The target was an N-acetyltransferase from Alphaproteobacteria, possibly a single domain of it.

Target sequence: MSDLTLHDDGRQLTTDVEGHELVIRYDWQSDDVMRVDFVGVPSALGGRGLGTKLVGKLVEKARAENFKLVPICGFARTQIDRHPDWKDVLA

Starting nanobody (VHH), numbered sequentially along the chain: EVQLVESGGGVVQPGGSLRLSCAASGFTFSSYPMYWYRQAAGIERELIAYILPDGRTYYVDSVKGRFTISRDNSENTMYLQMNSLRAEDTGLYYCARRTDTGGGRPRSLEEAFHWGQGTLVTVSS

The predicted pose of the binder on its target:
Amino acid sequence: MSDLTLHDDGRQLTTDVEGHELVIRYDWQSDDVMRVDFVGVPSALGGRGLGTKLVGKLVEKARAENFKLVPICGFARTQIDRHPDWKDVLA
Amino acid sequence: EVQLVESGGGVVQPGGSLRLSCAASGFTFSSYPMYWYRQAAGIERELIAYILPDGRTYYVDSVKGRFTISRDNSENTMYLQMNSLRAEDTGLYYCARRTDTGGGRPRSLEEAFHWGQGTLVTVSS
């Protein structure tokens, strides 16, 4: 399994890679629906597929914790659309 | 208007217990996730736990197994049971509810939530 660990501060999920913070900004829309507003990878880490890995970790979390995603964020939406096996997490 | 009033803070010895309450009014309490944060001197507020309307919970690692968040929707009240308290748990404890702000724009933590006044917890030997 990937060793990216998501930390939740109440408005965003974060992880550290090489001293840089990757982020997913979110809001709970209901008991089982998370709205995904932003996925951020610092430019210093760009071009390494970390944004896709981050969305993948969110998909794993949604499955494990039994909730669905509404990806308002265009990046997150594109990644889920490009991975047919992730579509089960879409609200 | 949204109002959140914390109570139950106090002075306790290490290893002790406290139960905090957050009385809520001005909104449909049963429809919202509710949050506990704490703030030690000189530090940004940090998330402790939150609880969804259906009772599902999240805890940060530093309190997992020691703290229990709960809610009573019929009383519009959220609770935080704190056991096995440590000196590093000392701080001002806030209950919070997310503001209704639509997505996308950067906001500070202070602007992201409606906050109570806080209740002080001091853990000292």
């Amino acid at each position: 399994m990937s060793d990216l660990t998501l930390h939740d501060d109440g408005r965003q999920l974060t992880t550290d890679v090489e001293g840089h913070e990757l982020v997913i900004r979110y809001d709970w829309q209901s008991d089982d629906v998370m709205r995904v507003d932003f996925v951020g990878v610092p430019s210093a880490l760009g071009g390494r597929g970390l944004g896709t890995k981050l969305v993948g970790k969110l998909v794993e979390k949604a499955r494990a914790e039994n909730f669905k995603l509404v990806p308002i964020c265009g990046f997150a939406r594109t990644q889920i659309d490009r991975h047919p096996d992730w579509k089960d997490v879409l609200a | 208007e949204v109002q959140l009033v914390e109570s139950g803070g106090g002075v306790v010895q290490p290893g002790g217990s406290l139960r905090l309450s957050c009385a809520a009014s001005g909104f449909t309490f049963s429809s919202y996730p509710m949050y506990w944060y704490r703030q030690a001197a000189g530090i940004e507020r940090e998330l402790i736990a939150y609880i969804l309307p259906d009772g599902r919970t999240y805890y940060v690692d530093s309190v997992k197994g020691r703290f229990t968040i709960s809610r009573d929707n019929s009383e519009n009240t959220m609770y935080l049971q704190m056991n096995s308290l440590r000196a590093e748990d000392t701080g001002l404890y806030y209950c919070a509810r997310r503001t209704d702000t639509g997505g996308g724009r950067p906001r500070s933590l202070e602007e992201a939530f409606h906050w109570g006044q806080g209740t002080l917890v001091t853990v000292s030997s």

All structures and outcomes described here were predicted by computation, and none was measured in an assay.

The first variant combined R56G in the binder's CDR2 with R107H in CDR3, and its predicted binding was weaker than that of the starting design. R56 had hydrogen-bonded to the target backbone at D31 and E65, whereas R107 had no steady partner. The variant could not be placed reliably on the target. Glycine has no side chain to make those bonds, which makes R56G the likelier cause, although the replacements were not tested separately. Neither was kept.

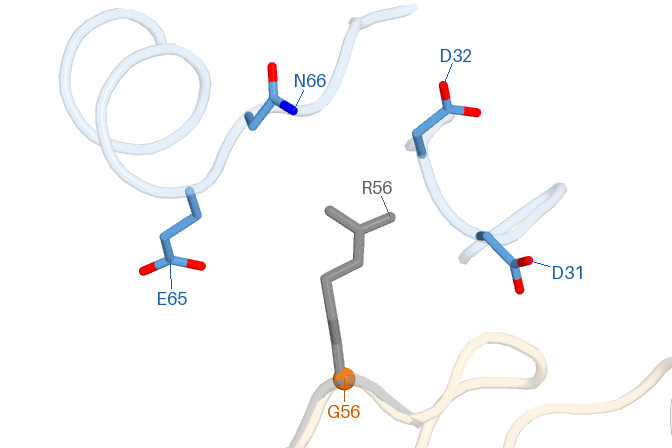
R56G laid onto the earlier pose near target D31, D32, E65 and N66, with the old side chain in gray, the new in orange and target residues in blue. In every panel, a dashed line is a polar contact in that particular model; the description keeps to bonds found in a majority of the models.

P53R and Y58R, both in CDR2, together scored above the starting design. P53 had rested against target D31, and arginine kept that contact while adding a salt bridge and a backbone hydrogen bond, a natural fit for an acidic loop. At binder position 58, the tyrosine's packing and hydrogen bond with target D8 gave way to a salt bridge with target E65. The pose shifted, bringing binder A112 against target R11 and binder F113 against target G10. This became the best design so far.

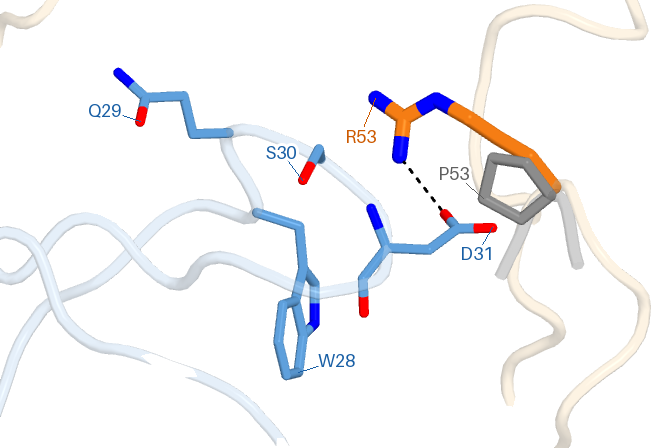
P53R beside target W28, Q29, S30 and D31.

With R53N and R58A at the same two positions, the binder came out far behind in the prediction. The arginines had formed salt bridges with target D31 and E65, which neither neutral asparagine nor small alanine can do, and no dependable arrangement of the complex emerged. The loss could not be divided between the two replacements, and both arginines stayed.

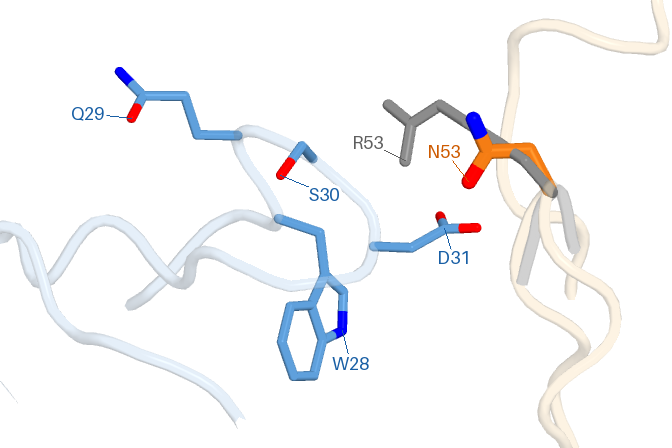
R53N superimposed on the earlier pose, with target W28, Q29, S30 and D31.

R105L in CDR3 was predicted to be highly damaging. Binder R105 had sat close to target R25, so removing one of two neighboring positive charges might have been expected to help. Instead, the binding geometry became uncertain. The contacts did not explain this result, and R105 was retained.

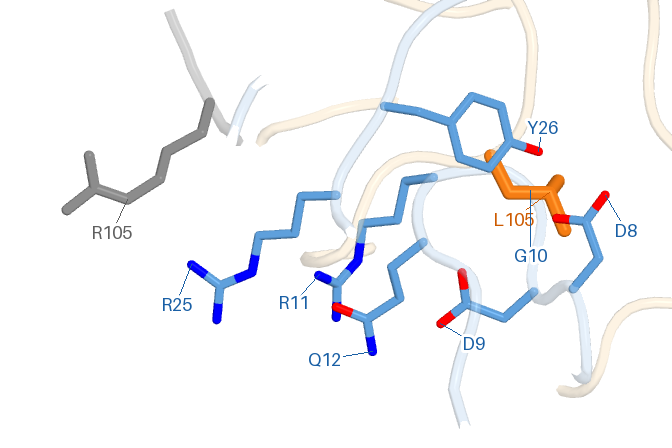
R105L laid onto the earlier pose, with the target's D8 to Q12 stretch, R25 and Y26.

The CDR3 variant R98Y scored far below the best design so far. R98 had made a salt bridge with target D27, donated a hydrogen bond to the backbone of target Y26, and lain against target R11 and D27. With tyrosine there was no trustworthy model of the complex. A rigid, neutral ring probably could not replace the charge and flexible reach that suited arginine to this strand.

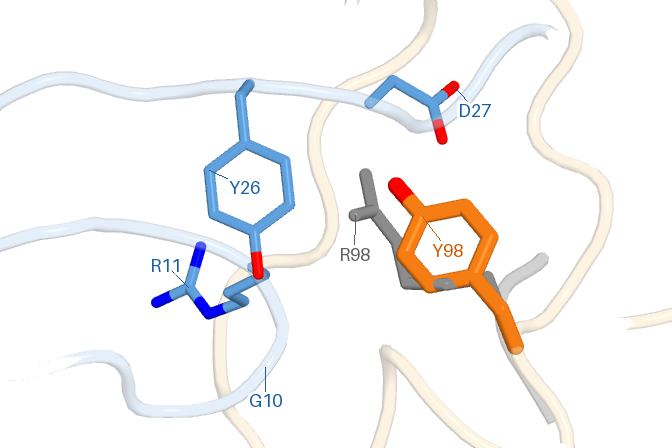
R98Y among target G10, R11, Y26 and D27.

Predicted binding was also much weaker with F113I, near the end of CDR3. The phenylalanine had lain against target G10, where the lack of a side chain leaves backbone open to a flat ring. Isoleucine is hydrophobic too, but shorter and branched, and may have covered that surface poorly. Its own contacts could not be established, and F113 remained.

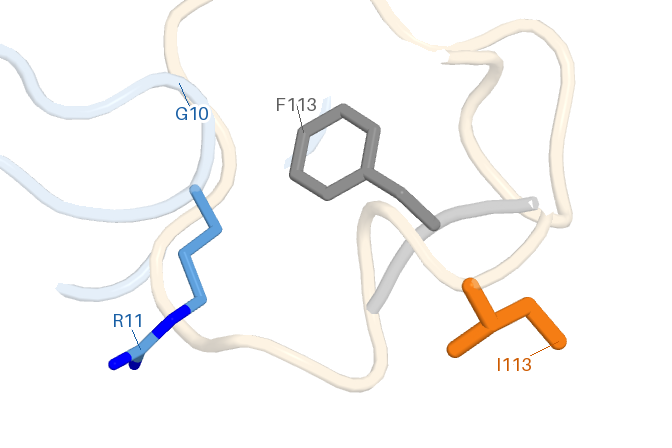
F113I overlaid on the earlier pose beside target G10 and R11.

L52V in CDR2 was predicted to be deleterious. Leucine had touched both W28 and D31 of the target, while the shorter valine reached only D31. Other contacts disappeared too: binder Y35 left target G10, binder Y50 lost its hydrogen bond to target D8, and binder R98 no longer pressed against target D27. The leucine's reach to W28 therefore seemed to help seat the wider interface, and it was kept.

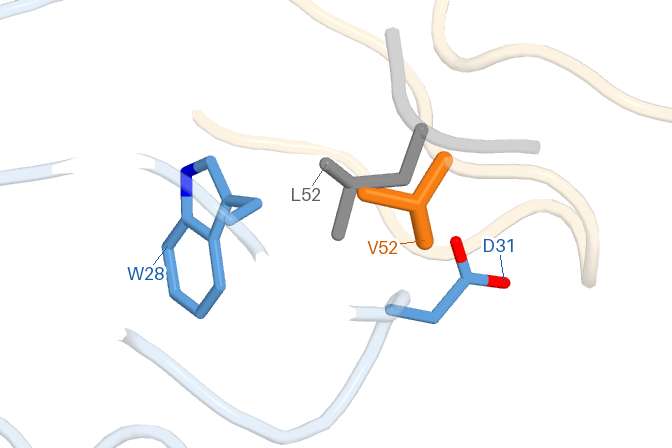
L52V next to target W28 and D31.

A variant pairing L52I in CDR2 with F113V in CDR3 came out far behind in the prediction. L52 had bridged target W28 and D31, and F113 had covered target G10, but the new design found no well-defined position. Both replacements branch close to the backbone, as did those already tried at these sites. This suggested that shape mattered beyond hydrophobicity, though the share of L52I was unknown.

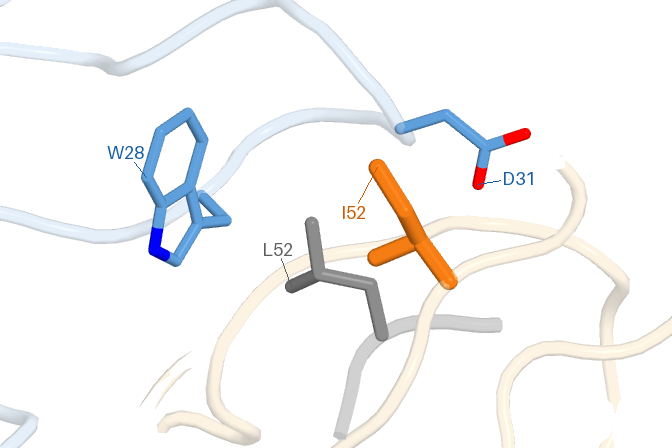
L52I with target W28 and D31.

Y35N in CDR1 scored below the best design so far and was dropped. The tyrosine had been another ring lying against target G10. Asparagine is smaller and more polar, and presumably could not supply the same broad surface, although the modelled complex was too uncertain to show what it did instead.

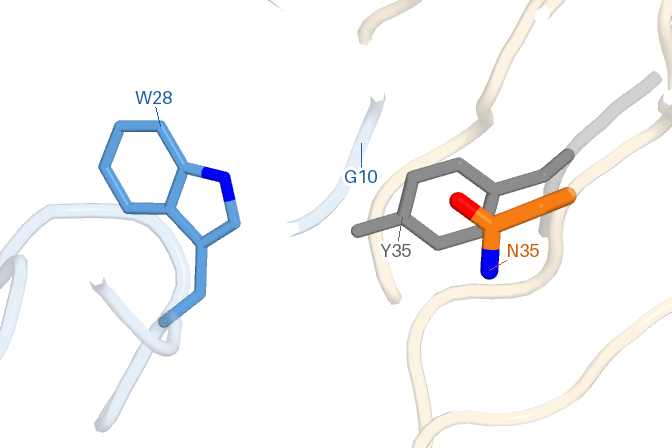
Y35N near target G10 and W28.

R58Y, which restored the starting residue at this CDR2 position, was predicted to be neutral. The salt bridge with target E65 was exchanged for packing against target D8. Binder L47 gained contact with target G10 and binder R56 bonded to the backbone of target E65, while binder A112 and F113 lost their contacts with target R11 and G10. Because this variant differed from the start only by P53R, it pointed to that replacement as the main source of the earlier gain. The best design so far kept R58.

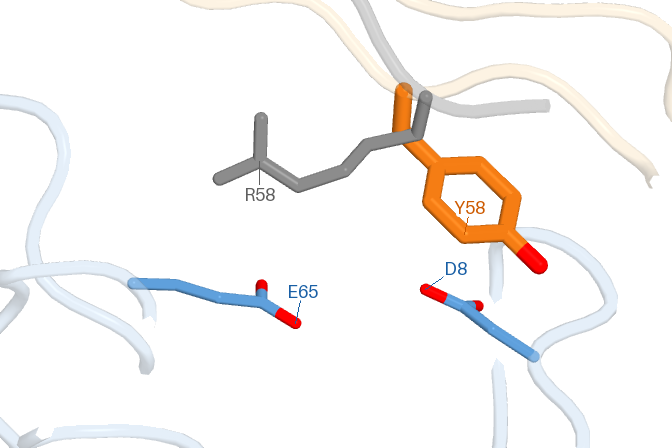
R58Y with target D8 and E65.

R58F at the same site gave stronger predicted binding. Like tyrosine, phenylalanine gave up the salt bridge with target E65 and settled against target D8. In addition, binder Y50 gained a hydrogen bond to target W28, and binder R56 gained one to the backbone of target N66. Since tyrosine had only matched arginine, a ring alone did not account for the gain; lacking the hydroxyl may have let CDR2 sit more favorably. F58 was carried forward.

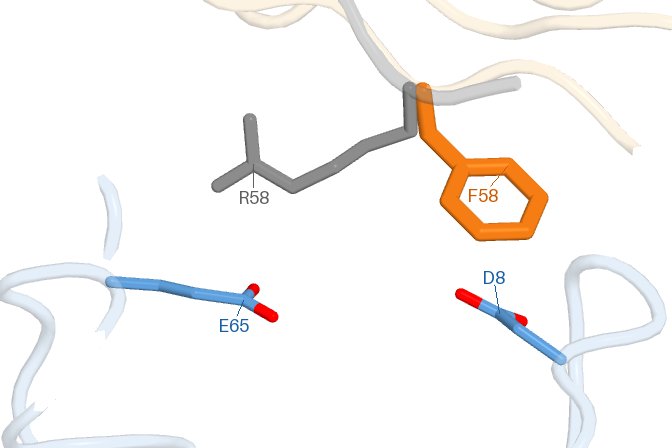
R58F with target D8 and E65.

On this new background, R98I in CDR3 was predicted to be strongly deleterious. R98 had still held its salt bridge to target D27, its hydrogen bond to the target Y26 backbone and its contact with target R11. Isoleucine offers neither charge nor a side-chain donor, which probably explained why no convincing complex was found.

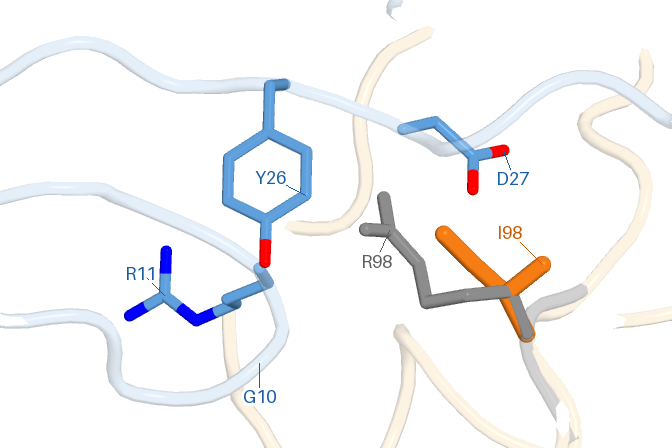
R98I laid onto the earlier pose among target G10, R11, Y26 and D27.

Y35K in CDR1 together with R105N in CDR3 scored far below the best design so far. Y35 had covered target G10, while R105 by then only grazed target D37. The variant's placement was unresolved. Losing the ring was a plausible cause, but both positions had already proved sensitive on their own, so neither replacement could be singled out.

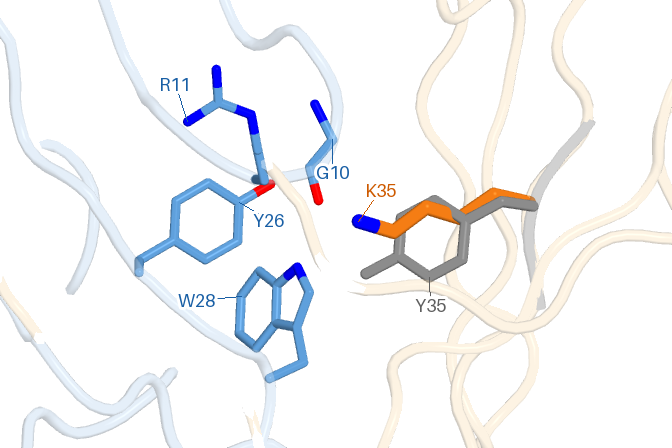
Y35K superimposed on the earlier pose near target G10, R11, Y26 and W28.

R98P in CDR3 made predicted binding much weaker. Proline removed the group that had bonded to target D27 and the Y26 backbone, and the binder had no reliable orientation. It might also have distorted the base of the loop. However, tyrosine and isoleucine had fared similarly, so loss of the arginine's interactions was the simplest reading of all three.

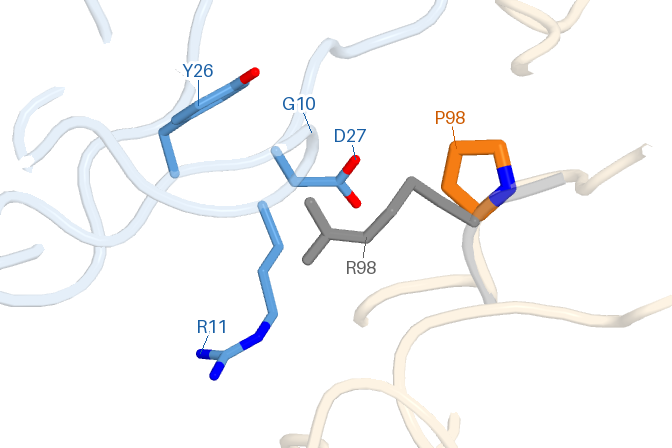
R98P overlaid on the earlier pose with target G10, R11, Y26 and D27.

The combination of Y35R in CDR1 and L52I in CDR2 was predicted to be severely damaging. Y35 had met target G10 and L52 had met target W28, and no contacts could be assigned with confidence afterward. The individual effects were not isolated, but the result fitted a preference for a ring at 35 and leucine's shape at 52. The extra positive charge did not compensate.

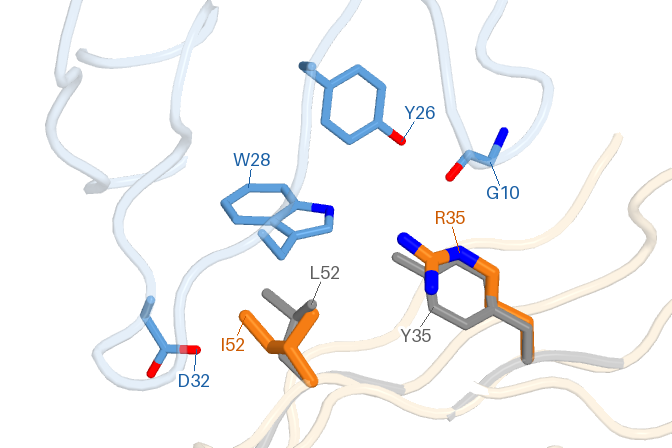
Y35R and L52I laid onto the earlier pose, with target G10, Y26, W28 and D32.

G102D and A112E, both in CDR3, came out ahead in the prediction. A112 had only brushed target R11, whereas the longer glutamate lay against it. Binder position 102 stayed peripheral, with glycine skimming target R35 and aspartate skimming target R35 and I72. Elsewhere, binder R56 gained packing with target D31 and lost its bond to the target N66 backbone. Acidic side chains plausibly suited the nearby target arginines, although no new salt bridge appeared and neither replacement was tested alone. Both entered the best design so far.

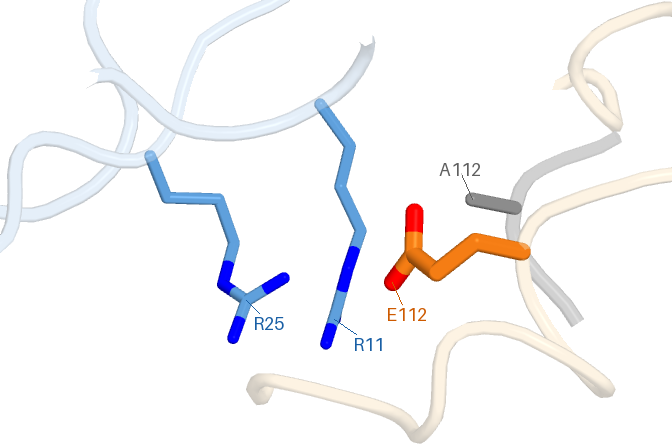
A112E beside target R11 and R25.

Predicted binding was far weaker for Y35N in CDR1 combined with Y50K in CDR2. Y50 had both packed against and hydrogen-bonded to target D8 and W28, and Y35 had rested on target G10. Without the two rings, the modelling did not settle on a binding mode. Y35N alone had caused a smaller setback in an earlier design, so losing Y50 probably added to it. Both tyrosines stayed.

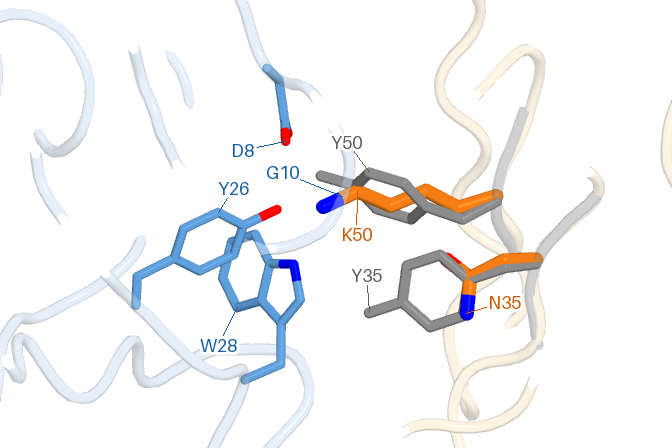
Y50K and Y35N superimposed on the earlier pose, with target D8, G10, Y26 and W28.

D54K in CDR2 was predicted to be advantageous. The aspartate had placed a negative charge next to target D31. Lysine kept the packing and backbone hydrogen bond with that residue while presumably relieving the repulsion. The surrounding contacts rearranged: binder G55 and R56 gained backbone hydrogen bonds to target D31, and binder R53 traded its salt bridge and packing there for a hydrogen bond to the target W28 backbone. Lysine formed no salt bridge itself, so the benefit seemed to come from a better-seated loop. It was kept.

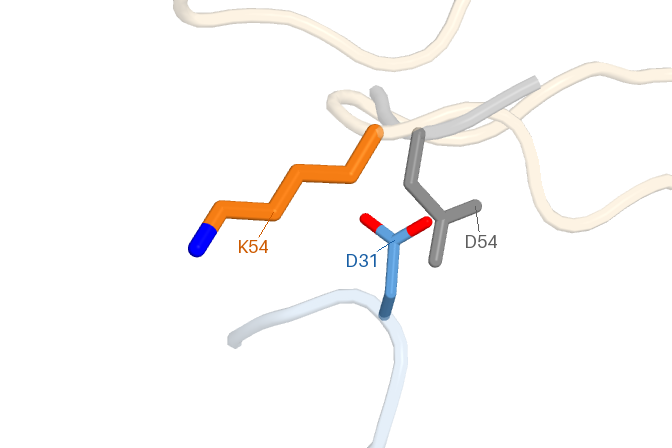
D54K next to target D31.

That variant was the best overall. It carried P53R, D54K, Y58F, G102D and A112E, its interface was modelled with confidence, and its predicted binding was far stronger than that of the starting design.

Final sequence: EVQLVESGGGVVQPGGSLRLSCAASGFTFSSYPMYWYRQAAGIERELIAYILRKGRTFYVDSVKGRFTISRDNSENTMYLQMNSLRAEDTGLYYCARRTDTDGGRPRSLEEEFHWGQGTLVTVSS

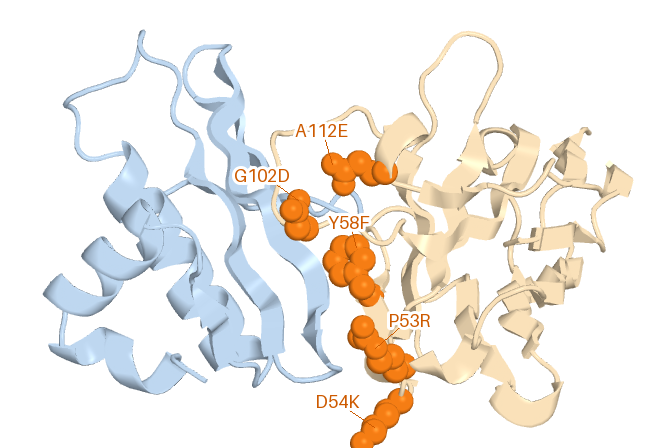
The whole final complex, with the target in pale blue, the binder in pale orange and the side chains that differ from the start as orange spheres.

Against this target, the predictions favored a positively charged CDR2 around the acidic D31 and D32 loop. Binder R53, K54, G55 and R56 all made backbone hydrogen bonds to target D31, and R56 added a salt bridge to target D32 and bonds to the backbone of target E65 and N66. Around target D8 to G10 and W28, they favored rings and a well-fitted hydrophobic side chain: tyrosine at binder 35 and 50, phenylalanine at 58 and leucine at 52. Binder framework residues Y37 and L47 contacted target D9 but were never varied.

In CDR3, the predictions favored arginine at 98 to engage target D27 and Y26, and phenylalanine at 113, which finished against target R11. They also favored keeping binder R105, for reasons the contacts did not reveal, and adding D102 and E112, as a pair, near target R35 and R11. The changes to avoid were replacing binder R98 or R105, stripping the rings from 35, 50 or 113, shortening L52, and probably removing the R56 side chain. An acidic residue at binder 54, beside target D31, was also less favorable than lysine.